# Side-chain replacements in a nanobody against the Cryptosporidium AP complex subunit sigma

The target is AP complex subunit sigma from Cryptosporidium.

Target sequence: MIHFLLLQNIKGRTRFARWYTILTYKERKYLEEEIQIKIANIENQNISYFNIGNKKIVYKRFSNIYIIVGIDNNDNYLFASCLIQLIAEITQKRLQRISEIDIVYQSKRFSAIIDEIVMGGEVIDTSIPNILKRLRYI

Starting nanobody, numbered sequentially like the target: EVQLVESGGGLVQAGESLRLSCAASGSDRILAFWGWYRQPPGKQREGVAAILLDIGTSYAESVKGRFAISKANAKNTVYLQMNSLRPEDTAVYYCKVLHRRRDYWGQGTQVTVSS

Computed backbone of the complex, before any changes:
Amino acid sequence: MIHFLLLQNIKGRTRFARWYTILTYKERKYLEEEIQIKIANIENQNISYFNIGNKKIVYKRFSNIYIIVGIDNNDNYLFASCLIQLIAEITQKRLQRISEIDIVYQSKRFSAIIDEIVMGGEVIDTSIPNILKRLRYI
Amino acid sequence: EVQLVESGGGLVQAGESLRLSCAASGSDRILAFWGWYRQPPGKQREGVAAILLDIGTSYAESVKGRFAISKANAKNTVYLQMNSLRPEDTAVYYCKVLHRRRDYWGQGTQVTVSS
């Protein structure tokens, strides 16, 4: 199960968030701050995950933004890595760039991309042609 | 009702290669999101590789450069090519498909690597 999806810039500011599990404002802020700190301290490019409590945090950098997915601690982070790549591919095709400015400026379009792939913390579609076709009508 | 069948396991010597297959039945659609897991003797099950077809692959650090997950020519079938096998790779290997919010698992295939 996917608990949340975040985009943070390289300075750790959250620019996009989807929360699929019920968390208080205080819990959300704690997670955002801990993720920022952990990413800033990790130097190992070959493993792009870490744990916070009972959650596994999987992330990848694209230009000046991090795509970050929180999953169950016992889930396979390799699937989350593939999901991040799918998000990046569709974002590239629809917004032409994966950058902080483009995602913030086109936040409604980015939000629509995410909602075509993930609903209720579950992956609902992975077909790029189908997703892009539906996004044309939105 | 997606059903998965793994095959290709067996006993090999260290340094040899094996290719595992996973074939899915019970779906008319192309299944795009696959993974391989393994459970070493007396240990917890761990992820080995994942593929999202036409998008990318991901590997555990312990197998990177030695193992390759790929799409087979046959419909709804993937491979795990395992090269330079080590005794530490000894495990039951499981295939998983993520489809429509559900995980589908195979029964597993034994891989034993002797020194």

All structures and binding effects are computed estimates that await experimental confirmation.

## D54G/S58A/Y59M

The binder receives D54G/S58A/Y59M in CDR2, and predicted binding improves. Ala58 lies against target Leu78 as serine did, position 59 stays peripheral, and position 54 has no steady partner. Binder Tyr37 loses its hydrogen bond to target Asn76. Alanine may suit a leucine neighbour better, but the contacts do not explain the gain. This variant becomes the parent sequence.

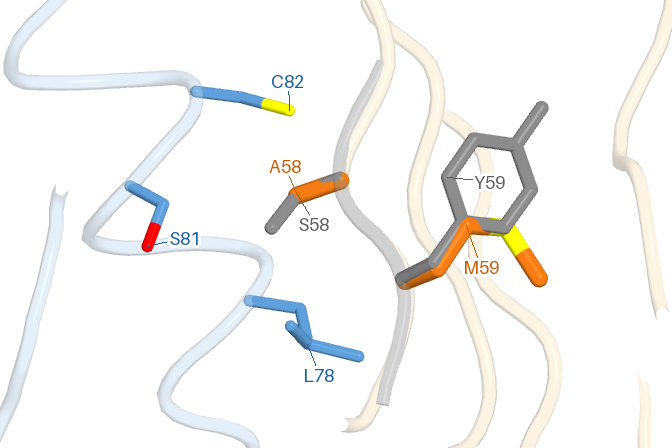
S58A and Y59M near target Leu78, Ser81 and Cys82, with old side chains gray, new ones orange and target residues blue. Dashes in these pictures mark polar contacts in a single prediction; some don't hold up in repeat predictions, and the text doesn't count them.

## F33I/R101N

Modelling places F33I/R101N far below the parent sequence, with no reliable placement on the target. In the parent, Phe33 of CDR1 meets target Phe79, Cys82 and Thr126, while Arg101 of CDR3 meets target Ile124. Both side chains shrink, and either loss could be responsible.

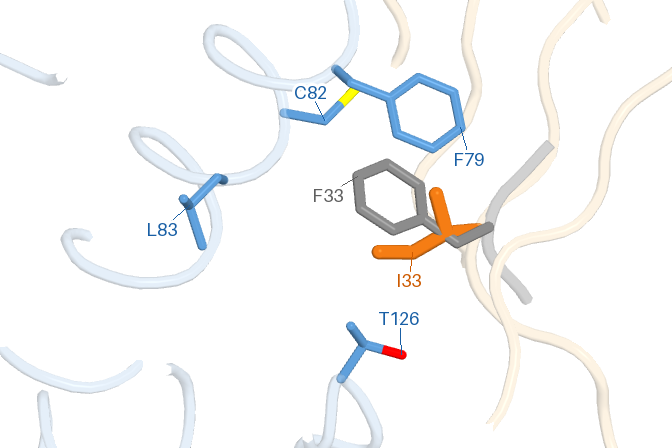
F33I near target Phe79, Cys82, Leu83 and Thr126.

## L52F/L98F

Carrying L52F/L98F, the binder is greatly impaired in predicted binding, and its position becomes uncertain. The parent's Leu52 in CDR2 sits against target Cys82, Leu86 and Thr126, and its Leu98 in CDR3 against target Val123. Rigid rings may fit poorly where leucines fit.

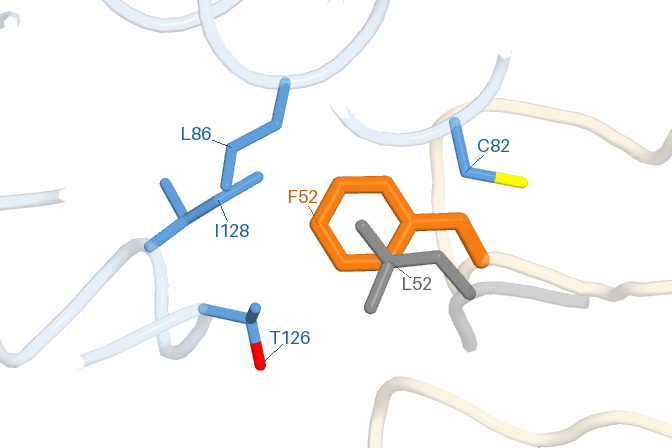
L52F near target Cys82, Leu86, Thr126 and Ile128.

## A50L/L98Y

The replacements A50L/L98Y bring a steep predicted decline and no dependable complex. Binder Ala50 in CDR2 already reaches target Leu78 and Phe79 with just a methyl group, so leucine may crowd them. A ring at binder position 98 is again a possible cause.

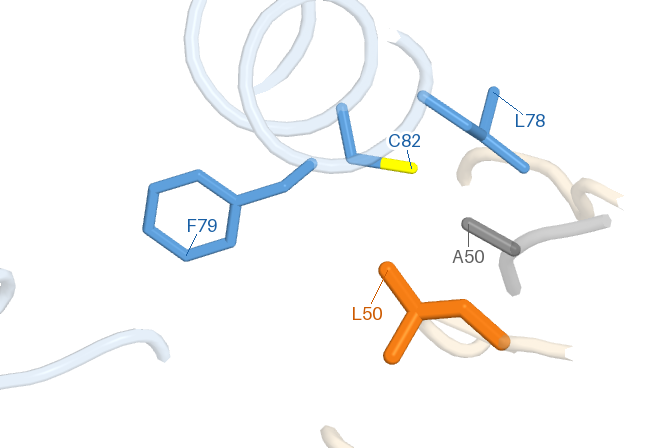
A50L near target Leu78, Phe79 and Cys82.

## A32S/F33W/L52V

The calculation puts A32S/F33W/L52V far beneath the parent sequence, without a trustworthy binding arrangement. Binder Ala32 only grazes target Thr126, whereas Phe33 and Leu52 both rest on it and on Cys82. Enlarging one of these neighbours while shortening the other plausibly spoils their shared fit.

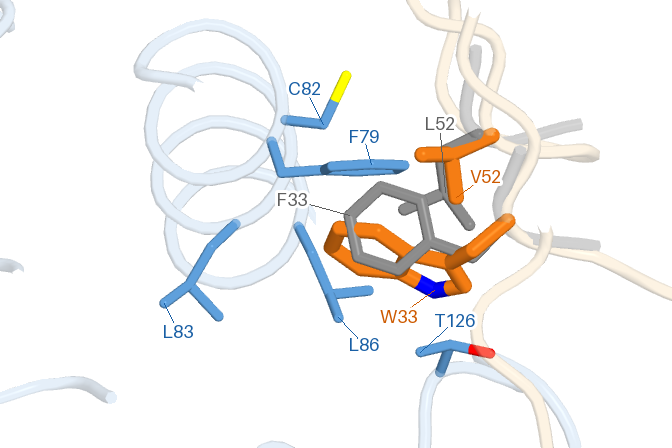
F33W and L52V near target Phe79, Cys82, Leu86 and Thr126.

## A32Y/I55Y/G56N

With A32Y/I55Y/G56N, the binder is improved in predicted binding. Tyr32 in CDR1 spreads over the target loop from Val123 to Thr126 and hydrogen-bonds to the Ile124 backbone. Tyr55 in CDR2 keeps isoleucine's contacts with target Gln85, Leu86, Glu89 and Ile128, adding hydrogen bonds to Glu89 and the Gln85 backbone. Asn56 meets target Cys82 and hydrogen-bonds to Gln85.

The binder also shifts: its Phe33 trades target Cys82 for Val123, and its Leu53 backbone bonds to target Thr126. The tyrosines plausibly help by combining broad surfaces with polar tips, although no replacement is isolated. The variant is the new parent sequence.

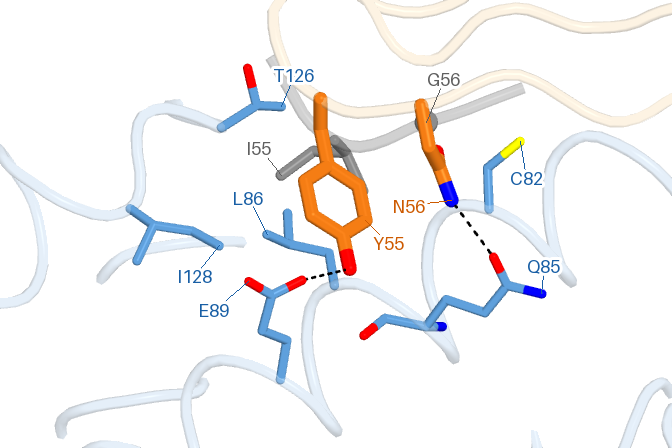
I55Y and G56N near target Cys82, Gln85, Leu86 and Glu89, with the old binder laid onto the new pose.

## Y55F/D103T

Introducing Y55F/D103T lowers predicted binding. Phe55 covers the same target residues but, lacking a hydroxyl, loses the hydrogen bonds to Gln85 and Glu89. Thr103 in CDR3 removes a negative charge near target Asp72 and Asp75, which should be favourable. The lost bonds, including one from binder Arg101 to the target Gly120 backbone, are therefore the likelier cause.

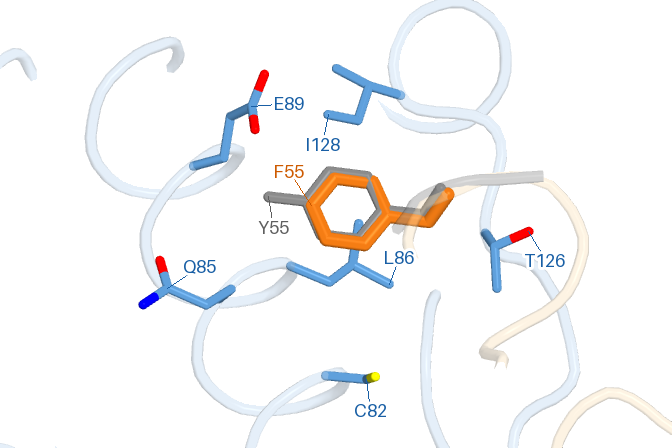
Y55F near target Gln85, Leu86, Glu89 and Ile128.

## L53V/T57Y/A58K

In the model, L53V/T57Y/A58K stands about level with the parent sequence, which is retained. Val53 keeps the backbone bond to target Thr126, and Tyr57, like threonine, only brushes target Cys82. Lys58 extends beyond target Leu78 to Ser81 and Cys82 and hydrogen-bonds to Gln85, while binder Arg100 loses its backbone bond to target Glu122. Added contacts evidently need not yield a net gain.

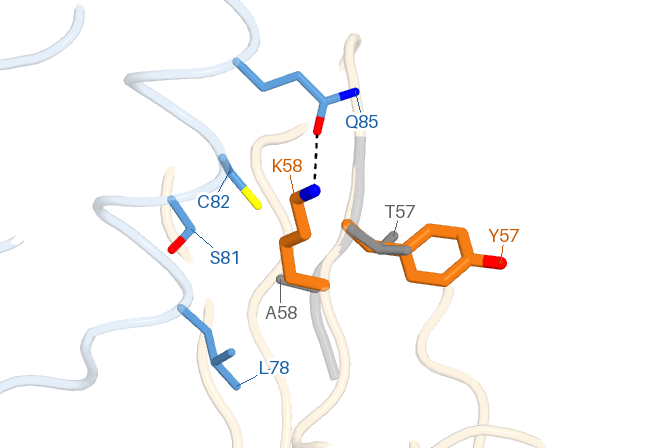
A58K and T57Y near target Leu78, Ser81, Cys82 and Gln85.

## F33I/R100K

Bearing F33I/R100K, the binder is greatly improved in predicted binding and becomes the parent sequence. Ile33 meets target Phe79 and Val123, as phenylalanine did. Lys100 in CDR3 lies against target Glu122, replacing arginine's backbone hydrogen bond. The contacts hardly account for so large a gain, though a compact side chain may fit better at 33. The earlier decline with F33I could reflect its partner R101N or the different parent.

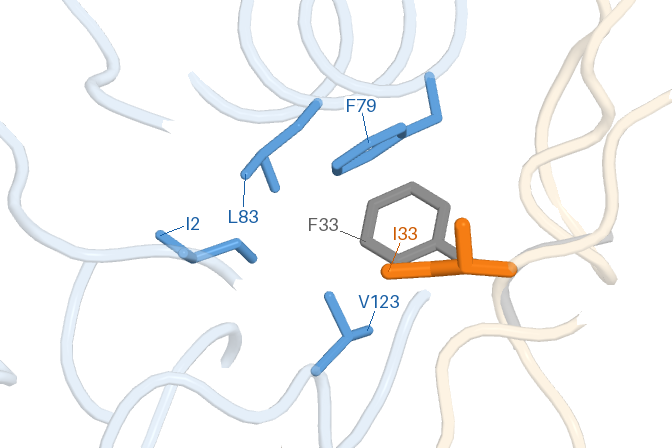
F33I near target Ile2, Phe79, Leu83 and Val123.

## Y32V/D103V

The pair Y32V/D103V causes a large predicted decline. Val32 reaches only target Thr126, giving up tyrosine's coverage of Val123 to Asp125 and its bond to the Ile124 backbone. Val103 removes the like charge near the target aspartates but finds no steady partner. Uncovering the target loop is probably the main cost.

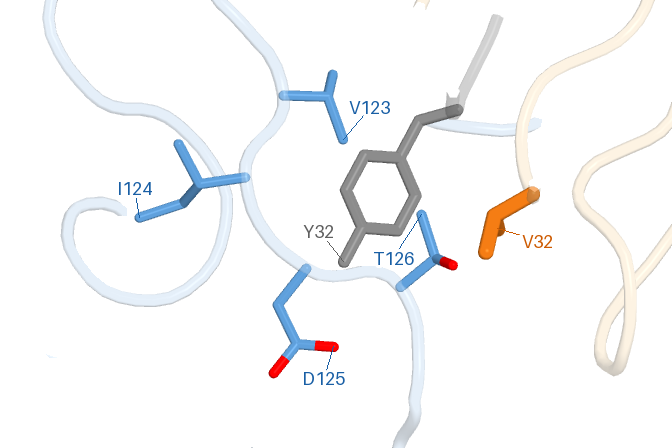
Y32V near target Val123, Ile124, Asp125 and Thr126.

## I33F/A58S

Computation ranks I33F/A58S, which restores two starting residues, far below the parent sequence. Phe33 still meets target Phe79 and Val123, and Ser58 still meets target Leu78. Binder Arg29 even gains a salt bridge to target Glu122. The contacts leave the decline unexplained, but it is consistent with a preference for Ile33, Ala58 or both.

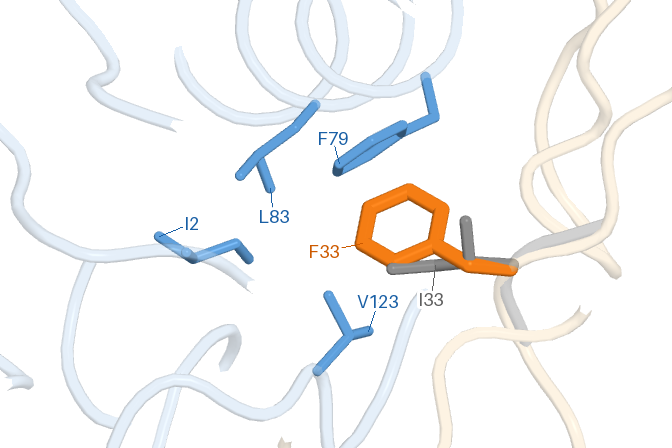
I33F near target Ile2, Phe79, Leu83 and Val123.

## G54Q/Y55K

With G54Q/Y55K, the binder is severely impaired in modelled binding. Lysine might in principle pair with target Glu89, yet neither new residue holds a steady contact. The binder shifts, and its Tyr32 leaves target Val123 and Ile124. This suggests that Tyr55 helps position the whole interface, although replacing the flexible Gly54 may contribute.

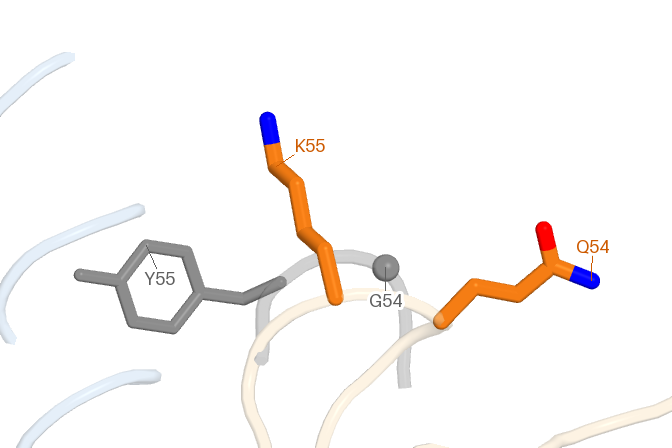
Y55K and G54Q, with the old binder laid onto the new pose and no target residue close enough to draw.

## Y55E/T57S/K100G

The change Y55E/T57S/K100G sharply reduces predicted binding. Glu55 keeps none of tyrosine's contacts and may be repelled by target Glu89. Ser57 remains peripheral, while Gly100, with no side chain, scarcely reaches target Glu122. Losses in both CDR2 and CDR3 probably contribute.

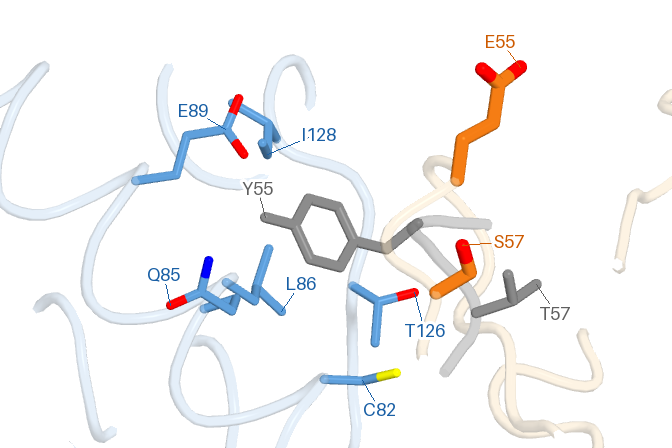
Y55E and T57S near target Cys82, Gln85, Leu86 and Glu89.

## L52E/L53H/N56F

The prediction for L52E/L53H/N56F falls far short of the parent sequence, and no credible complex emerges. Binder Leu52 occupies a largely nonpolar site formed by target Cys82, Leu86, Val123 and Thr126, where burying a charge should be costly. The parent's Leu53 bonds through its backbone and its Asn56 now only skims target Cys82, so these seem lesser suspects.

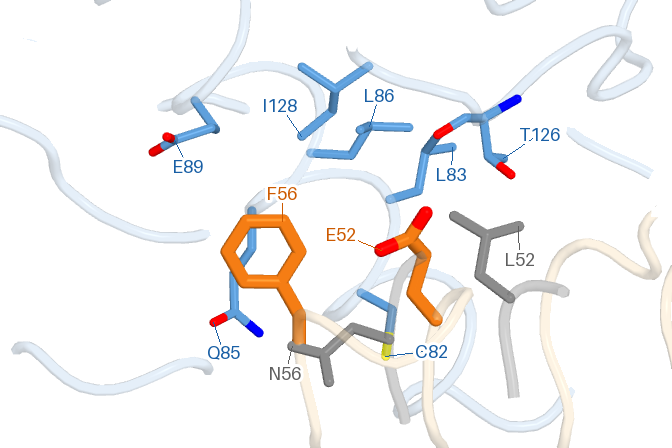
L52E and N56F near target Cys82, Gln85, Leu86 and Thr126.

## L52P/L53M/A58P

Carrying L52P/L53M/A58P, the binder is much weaker in predicted binding and cannot be placed reliably. Proline restricts the backbone and lacks an amide hydrogen. Prolines at 52 and 58 could therefore distort CDR2, disturbing its contacts from target Leu78 to Leu86 and position 53's backbone bond to target Thr126.

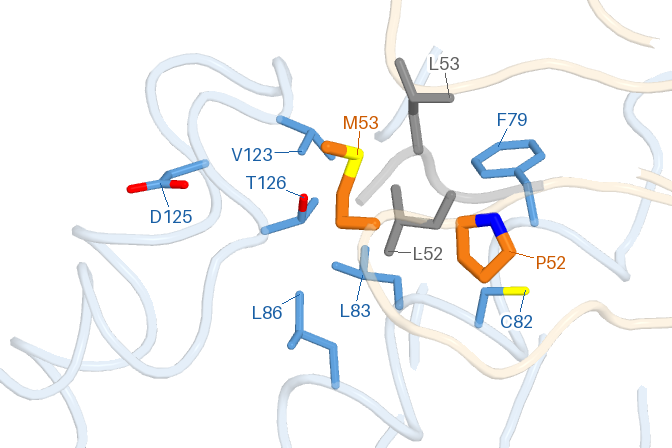
L52P and L53M near target Cys82, Leu86, Val123 and Thr126, with the variant laid onto the earlier design's pose.

## The resulting design

The best design carries A32Y/F33I/D54G/I55Y/G56N/S58A/Y59M/R100K. Its predicted binding is far better than that of the starting nanobody, and its interface is modelled with confidence.

Final sequence: EVQLVESGGGLVQAGESLRLSCAASGSDRILYIWGWYRQPPGKQREGVAAILLGYNTAMAESVKGRFAISKANAKNTVYLQMNSLRPEDTAVYYCKVLHKRRDYWGQGTQVTVSS

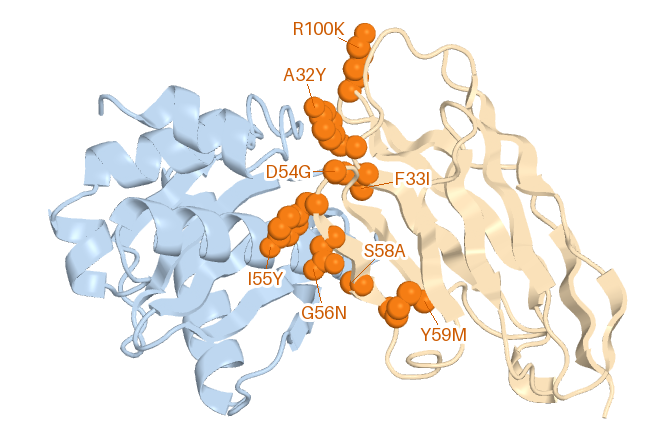
The final complex, with the target pale blue, the binder pale orange and side chains that differ from the start as orange spheres.

## What the predictions favor

The predictions favor a nonpolar centre flanked by tyrosines. Binder Ile33 and Leu52 cover target Phe79, Cys82, Leu86 and Val123, with small Ala50 and Ala58 against target Leu78. Tyr32 spans the target loop from Val123 to Thr126, while Tyr55 lies on target Leu86 and Ile128 and bonds to Gln85 and Glu89. In the binder's CDR3, Leu98 meets target Met1 and Phe79, Lys96 pairs with target Asp75, Lys100 meets target Glu122, and Arg101 bonds to the target backbone at Tyr20 and Gly120.

Binder positions 53, 57 and 58 tolerate some variation. The predictions argue against replacing Leu52, shrinking Tyr32, giving position 55 a charge or removing its hydroxyl, and adding bulk at 50 or 98. Because every variant combines replacements, these preferences remain inferences about individual positions.